# Pairing a minibinder with the strand edges of CsgC

An exposed β-strand edge offers backbone hydrogen bonds, but water can already satisfy them. A binder has to replace that water with a well-aligned strand of its own while accommodating the charged, polar and nonpolar side chains on either side. Here the edges belong to the curli assembly protein CsgC from Pusillimonas, and the binder is a 92-residue minibinder.

Target sequence: MNIDADIQVWLETAQRTQPQIIVPYVKSSTETTLKYVVEAHRSAAQGNSRLRQGGTIHLTADQATALGTLALTRSAQDTCEVTLTLRSADNTERKFQLPCPGFTPET

Starting binder sequence: GEKVKTFEFEGKNGATVYIYFYDDGSVAIMLESPDGDYSMVIFARDDDEFVVEEIVFENDDGEHSLQLPEELFKNLSEEEILKLVEKKVKKL

In silico complex, binder last:
């Protein structure tokens, strides 16, 4: 049995216009406590930026849990990726790399 | 919950930290860059199952880091939360 199959991660868009607001979520099939790091990395011609937050969270089985809120100023030609790193009490580490969701430019 | 109180602390190099207190007892702490990007955590004051150790913003001008002591998540009063965060912001 693979513990990796028991954890789901995804990004939800709370706002598609500027700034884009992204909420990372995690859900575990079992009750567990994890250390986490969420990073958002955005690169554009005029510069790069990275947001990072980390901590410890207790997950109730089968309940989607938000891992904070990220707001990013996006541009049409940027690259943007969210990385979620989860570490269990037995020191097993899982990394998930997710592209930032699409955004709607507003003027 | 509805936002009841807002506090703002300016760090060096244009970064700003906001603290929001909500009527349901939850707290939000936000680190905002001069460009308007931000990272925010929200937690219930009496819930010790969620601990955030740091919020970081990094760009070409440098790194802005807000270190959050574990005590922050241990059911502190609003005044105690403000004092701890203000102390950390002055080191930004």
């Amino acid at each position: 049995m693979n513990i990796d199959a028991d954890i789901q991660v995804w990004l939800e868009t709370a706002q598609r216009t500027q700034p884009q607001i992204i909420v990372p979520y995690v859900k575990s099939s079992t009750e567990t406590t994890l250390k986490y790091v969420v990073e958002a990395h955005r690169s554009a011609a005029q510069g790069n930026s990275r947001l990072r937050q980390g901590g410890t969270i207790h997950l109730t089985a089968d309940q989607a849990t938000a891992l904070g809120t990220l707001a990013l100023t996006r541009s049409a030609q940027d690259t943007c990726e969210v990385t979620l790193t989860l570490r269990s009490a037995d020191n097993t580490e899982r990394k998930f790399q997710l592209p930032c969701p699409g955004f709607t430019p507003e003027t | 919950g509805e936002k009841v109180k807002t506090f703002e602390f300016e760090g060096k190099n244009g970064a700003t930290v906001y603290i929001y207190f909500y009527d349901d007892g939850s707290v939000a702490i936000m680190l905002e860059s001069p460009d308007g990007d931000y990272s925010m955590v929200i937690f219930a004051r009496d819930d010790d199952e969620f601990v955030v150790e740091e919020i970081v913003f990094e760009n070409d001008d440098g790194e802005h880091s807000l270190q959050l002591p574990e005590e922050l998540f241990k059911n502190l009063s609003e005044e105690e939360i403000l004092k701890l965060v203000e102390k950390k912001v002055k080191k930004l």

All structures here are models, and every verdict on binding is a prediction drawn from them, with nothing measured.

In the starting model, binder strand 4 pairs with target Thr69 and Ala71, while binder strand 5 and the loop before it run along target Arg50 to His58. Each step makes one substitution in the parent, the best design so far, and only a predicted improvement is carried forward.

## Acidic side chains at the ends of the interface

Step 1. With leucine in place of binder Glu58, predicted binding is weaker. Both residues sit in strand 5, lie against target Arg50 and hydrogen bond to it through the backbone, but only glutamate adds a salt bridge. Losing that charge pair is the likely cost, and the starting design remains the parent.

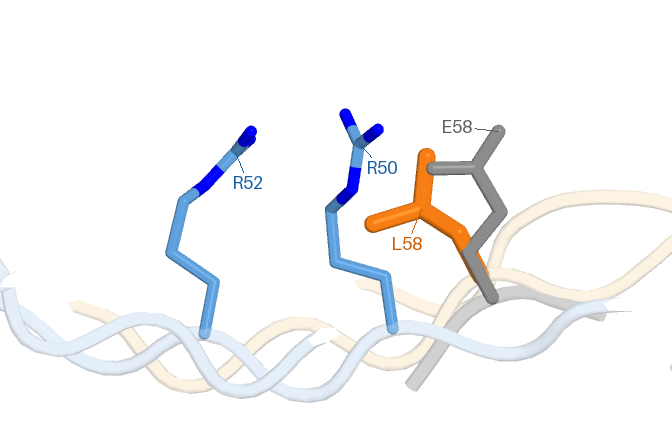
Leucine (orange, the new side chain) in place of binder Glu58 (gray, the old), with target Arg50 and Arg52 in blue. Each close-up shows one of several predicted models, with close polar atoms joined by dashes; only those that persist from model to model count as bonds in the text.

Step 2. Think of arginine in place of binder Asp37 as a predicted downgrade to binding. The aspartate, in strand 4, rests against target Leu72 and hydrogen bonds to both the backbone and side chain of target Thr73. The variant docks differently, with arginine touching target Gly55 and bonding to the Thr56 backbone. A long cationic side chain probably cannot stand in for a short hydrogen bond acceptor.

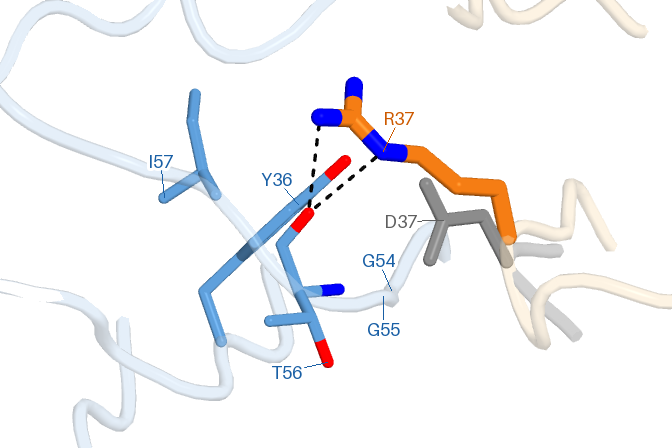
Arginine in place of binder Asp37, with the old binder overlaid on the new pose near target Tyr36, Gly55 and Thr56.

Step 3. Consider leucine in place of binder Glu49. It leaves predicted binding about the same. This loop residue keeps its backbone hydrogen bond and its packing with target His58, and binder Phe50 gains contact with target Leu67. The carboxylate appears dispensable, but leucine offers no net benefit and is not kept.

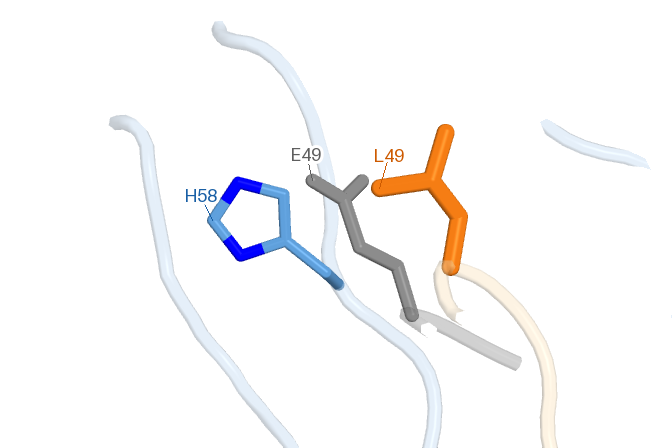
Leucine in place of binder Glu49, beside target His58.

## The middle of strand 4

Step 4. The variant with valine in place of binder Ser39 outperforms the parent in predicted binding. Serine hydrogen bonds to target Gln53, whereas valine nestles against target Leu51, Gln53 and Leu70. Covering nonpolar surface seems worth more than the lost hydrogen bond, and valine's preference for strands may help too. The Val39 design becomes the parent.

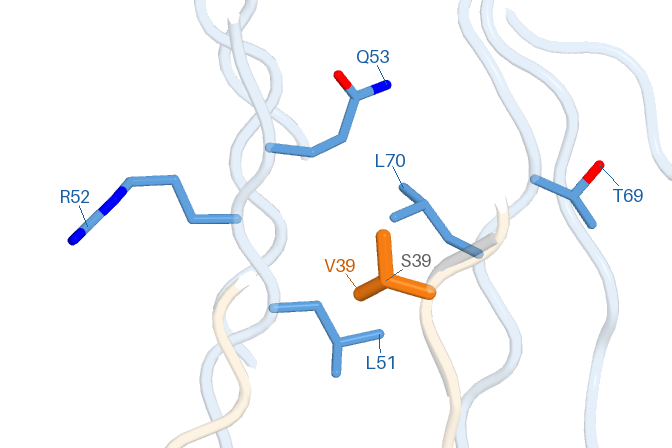
Valine in place of binder Ser39, among target Leu51, Gln53 and Leu70.

## Along strand 5

Step 5. The predicted effect of aspartate in place of binder Glu58 is strongly negative. In this parent's model, Glu58 shows only its backbone hydrogen bond to target Arg50, yet the variant cannot be placed reliably on the target. A lost salt bridge therefore does not readily explain the drop. Aspartate's shorter reach and poorer strand propensity may both matter.

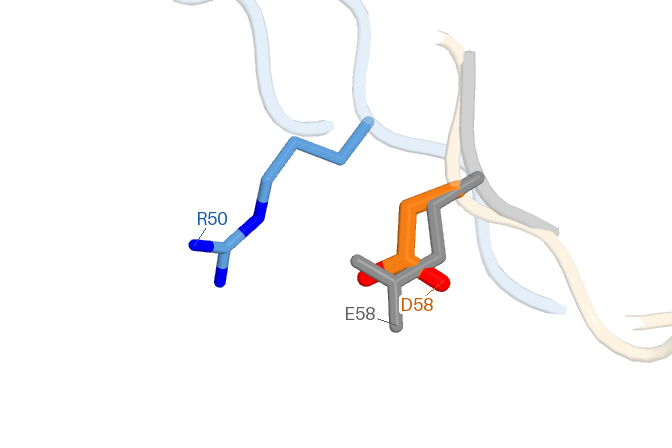
Aspartate in place of binder Glu58, overlaid on the parent's pose beside target Arg50.

Step 6. With glutamine in place of binder Phe57, computed binding is far weaker. The phenyl ring lies against target Ser49 and Leu51, while the glutamine variant has no convincing docked arrangement. A flexible amide is presumably a poor cover for Leu51, which binder Val39 also touches.

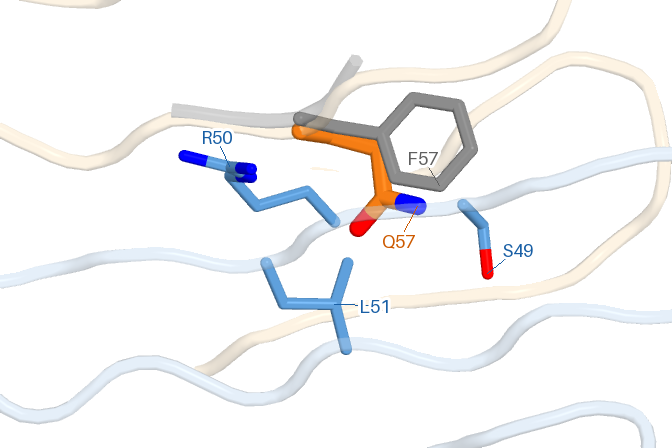
Glutamine in place of binder Phe57, overlaid on the parent's pose near target Ser49, Arg50 and Leu51.

Step 7. Tyrosine in place of binder Glu53 counts as a downgrade to modelled binding. Glutamate forms a salt bridge with target Lys35, pairs with the Gly54 backbone and touches Gly55. Tyrosine instead pairs with target Arg52 and leans on Arg52 and Gln53.

The pose shifts as well. Binder Glu54 now pairs with target Arg52, and binder Val56 with target Arg50. Binder Glu49 leaves target His58 for Thr56, and binder Met40 loses its packing against target Thr69. The strand appears to slip by about two residues, perhaps because the salt bridge helps set its register.

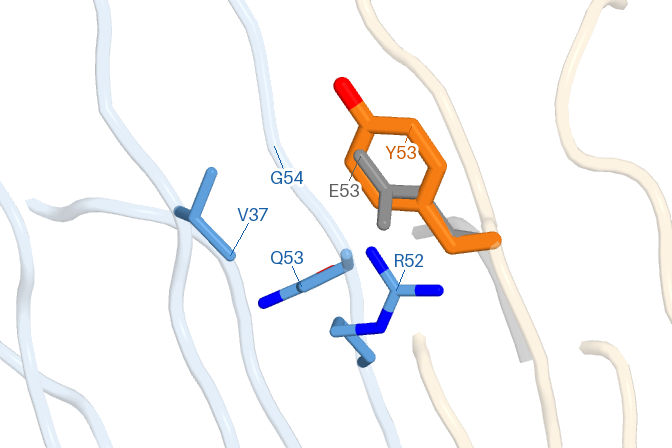
Tyrosine in place of binder Glu53, with the old binder overlaid on the new pose near target Arg52, Gln53 and Gly54.

## The start of strand 4

Step 8. Take phenylalanine in place of binder Gly36. It is predicted to hurt binding badly. Glycine only grazes target Pro19, the new ring finds no consistent partner, and binder Met40 no longer rests against target Thr69. The position may need glycine's small size or backbone freedom, though the contacts do not establish this.

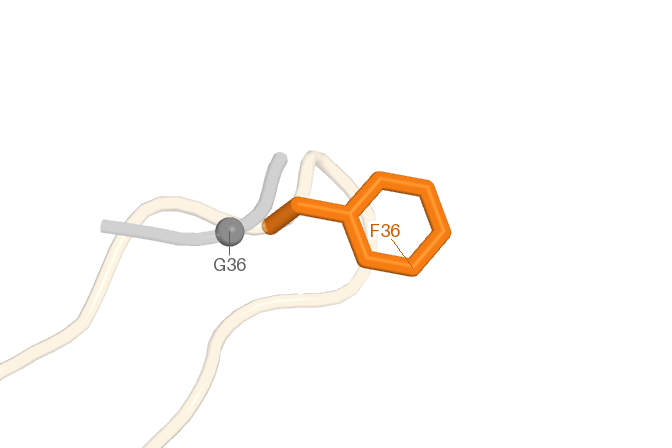
Phenylalanine in place of binder Gly36, with the old binder overlaid on the new pose and no target residue near enough to draw.

Step 9. The variant with valine in place of binder Tyr38 falls far below the parent in predicted binding. Valine preserves both the backbone pairing and the packing with target Ala71. Next door, however, binder Asp37 loses a hydrogen bond to target Thr73 and gains a salt bridge with target Arg42. The aromatic ring may help position this stretch of strand.

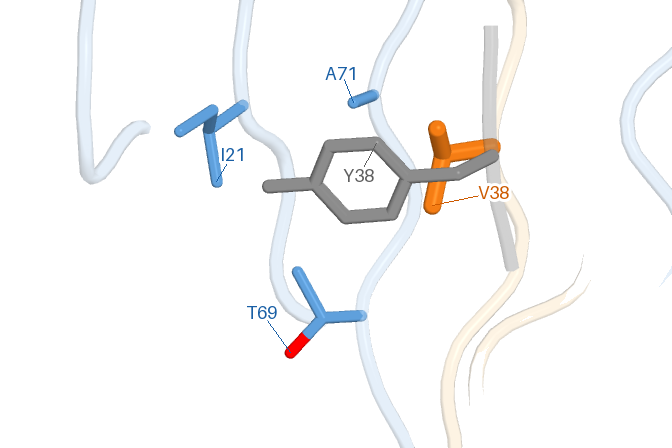
Valine in place of binder Tyr38, near target Ile21, Thr69 and Ala71.

## Positions across both strands

Step 10. The computed effect of serine in place of binder Asn59 is negative. Either residue, late in strand 5, makes only glancing contact with target Asn48 and Ser49, so the contacts leave this loss unexplained.

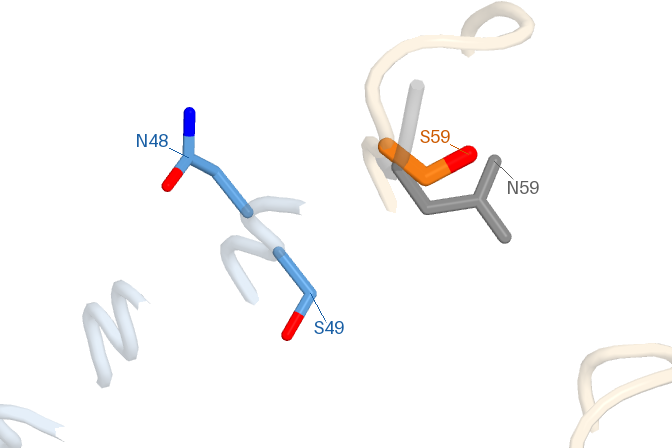
Serine in place of binder Asn59, near target Asn48 and Ser49.

Step 11. With phenylalanine in place of binder Val52, binding is expected to be much weaker. This strand 5 valine just brushes target Tyr36, Gln53, Gly54 and Gly55, and the variant yields no trustworthy pose. Light contact need not mean spare room, and a ring here may crowd the paired strands.

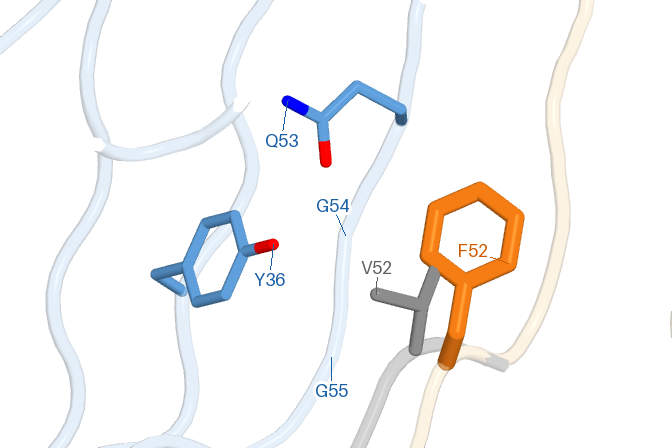
Phenylalanine in place of binder Val52, near target Tyr36, Gln53, Gly54 and Gly55.

Step 12. Think of glutamate in place of binder Asp37 as a large downgrade to predicted binding. The contacts with target Leu72 and Thr73 give way to a salt bridge with target Arg42. The charge is unchanged, so this result, together with the arginine variant, suggests that the site depends on aspartate's particular reach and geometry.

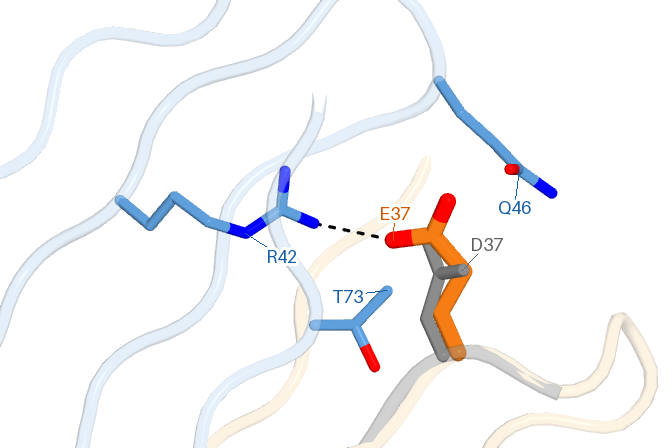
Glutamate in place of binder Asp37, with the old binder overlaid on the new pose near target Arg42, Gln46 and Thr73.

Step 13. Consider glutamate in place of binder Val39. It severely harms modelled binding. Where valine fits against target Leu51, Gln53 and Leu70, glutamate leaves the binder without a dependable placement. Burying a larger, charged group between leucines is probably costly, which fits the order of valine over serine over glutamate.

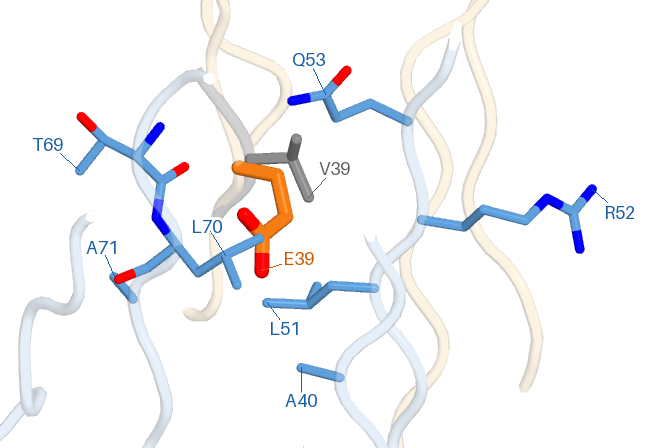
Glutamate in place of binder Val39, overlaid on the parent's pose among target Leu51, Gln53 and Leu70.

Step 14. The variant with asparagine in place of binder Val51 greatly underperforms the parent in computed binding. Valine pairs with target Thr56 through its backbone. Asparagine could in principle do the same, yet its docking is uncertain. Its low strand propensity may undermine the shape that this pairing requires.

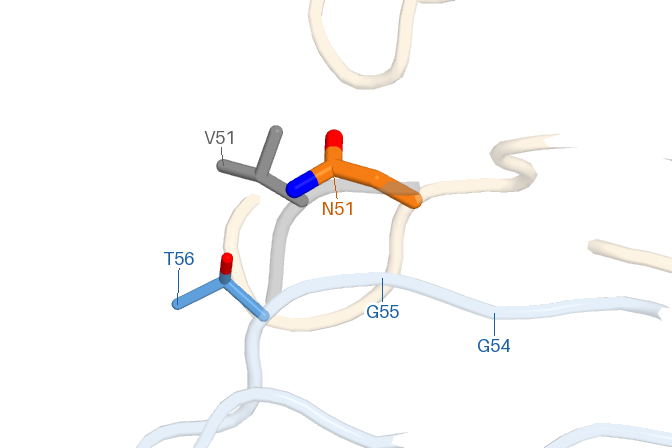
Asparagine in place of binder Val51, near target Gly54, Gly55 and Thr56.

Step 15. The effect of glutamine in place of binder Tyr38 on predicted binding is sharply negative. Pairing and packing with target Ala71 dwindle to a faint touch, although binder Phe50 gains contact with target Leu67. As in step 9, binder Asp37 trades a hydrogen bond to target Thr73 for a salt bridge with Arg42, again suggesting that tyrosine steadies its neighbour. The Val39 design is still the parent.

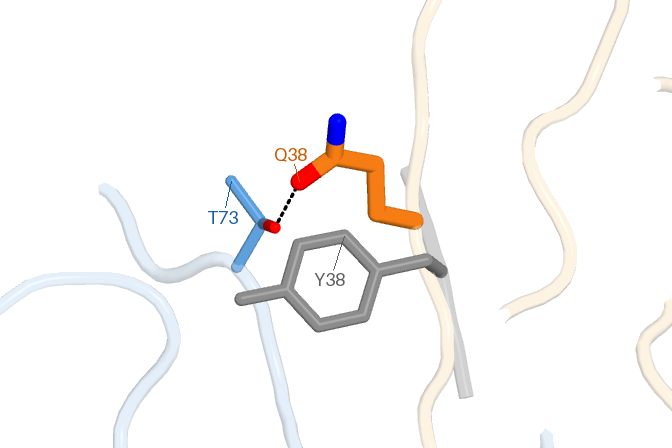
Glutamine in place of binder Tyr38, with the old binder overlaid on the new pose near target Thr73.

## The loop before strand 5

Step 16. With alanine in place of binder Glu49, predicted binding is far stronger, and the substitution is kept. Alanine retains the backbone hydrogen bond to target His58 but no longer packs against it, and binder Phe50 reaches target Leu67. That new contact cannot be the whole explanation, since it also appears with leucine in step 3, without benefit. A small side chain may let the loop settle better, though leucine is tested in a different parent.

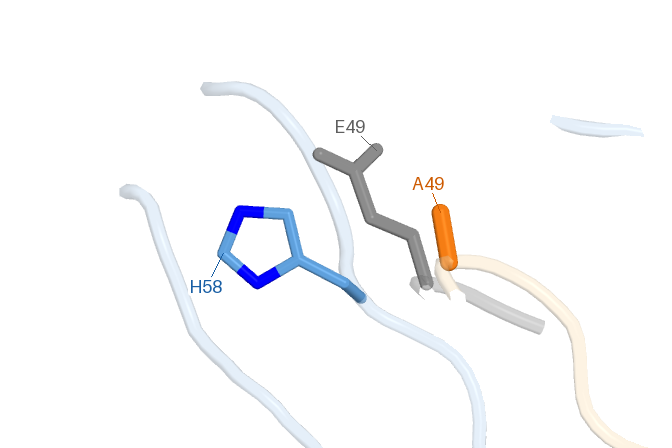
Alanine in place of binder Glu49, beside target His58.

## The whole interface

The best design carries valine in place of Ser39 and alanine in place of Glu49. Its interface is modelled with confidence, and its predicted binding is far better than that of the starting design.

Final binder sequence: GEKVKTFEFEGKNGATVYIYFYDDGSVAIMLESPDGDYVMVIFARDDDAFVVEEIVFENDDGEHSLQLPEELFKNLSEEEILKLVEKKVKKL

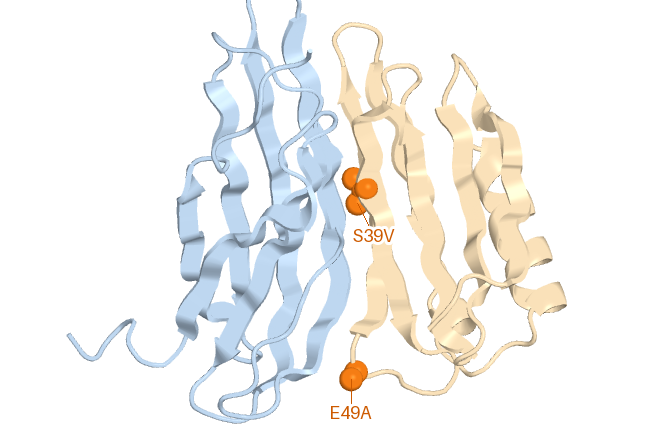
The final complex, with the target in pale blue, the binder in pale orange, and binder Val39 and Ala49 side chains as orange spheres.

The predictions favor a binder that pairs with both target strands. Binder positions 38 and 40 bond to the backbone of target Ala71 and Thr69, and binder positions 49, 51, 53, 54, 56 and 58 follow the target backbone from His58 to Arg50.

For packing, they favor a compact nonpolar side chain at binder 39, against target Leu51 and Leu70, and tyrosine at binder 38. Binder Phe50, never varied, covers target Tyr36, Ile57 and Leu67. Phenylalanine is preferred to glutamine at binder 57, although it is not among the final model's main contacts. For polar contacts, they favor a short aspartate at binder 37 beside target Thr73, and glutamates at binder 53 and 58 facing target Lys35 and Arg50. Binder Glu54, also untested, pairs its charge with target Arg52.

Elsewhere on the binder, the models prefer alanine at 49 and asparagine at 59. They disfavor bulky rings at 36 and 52, a buried charge at 39, a poor strand former at 51, and swaps between aspartate and glutamate at 37 or 58, which preserve charge but alter reach.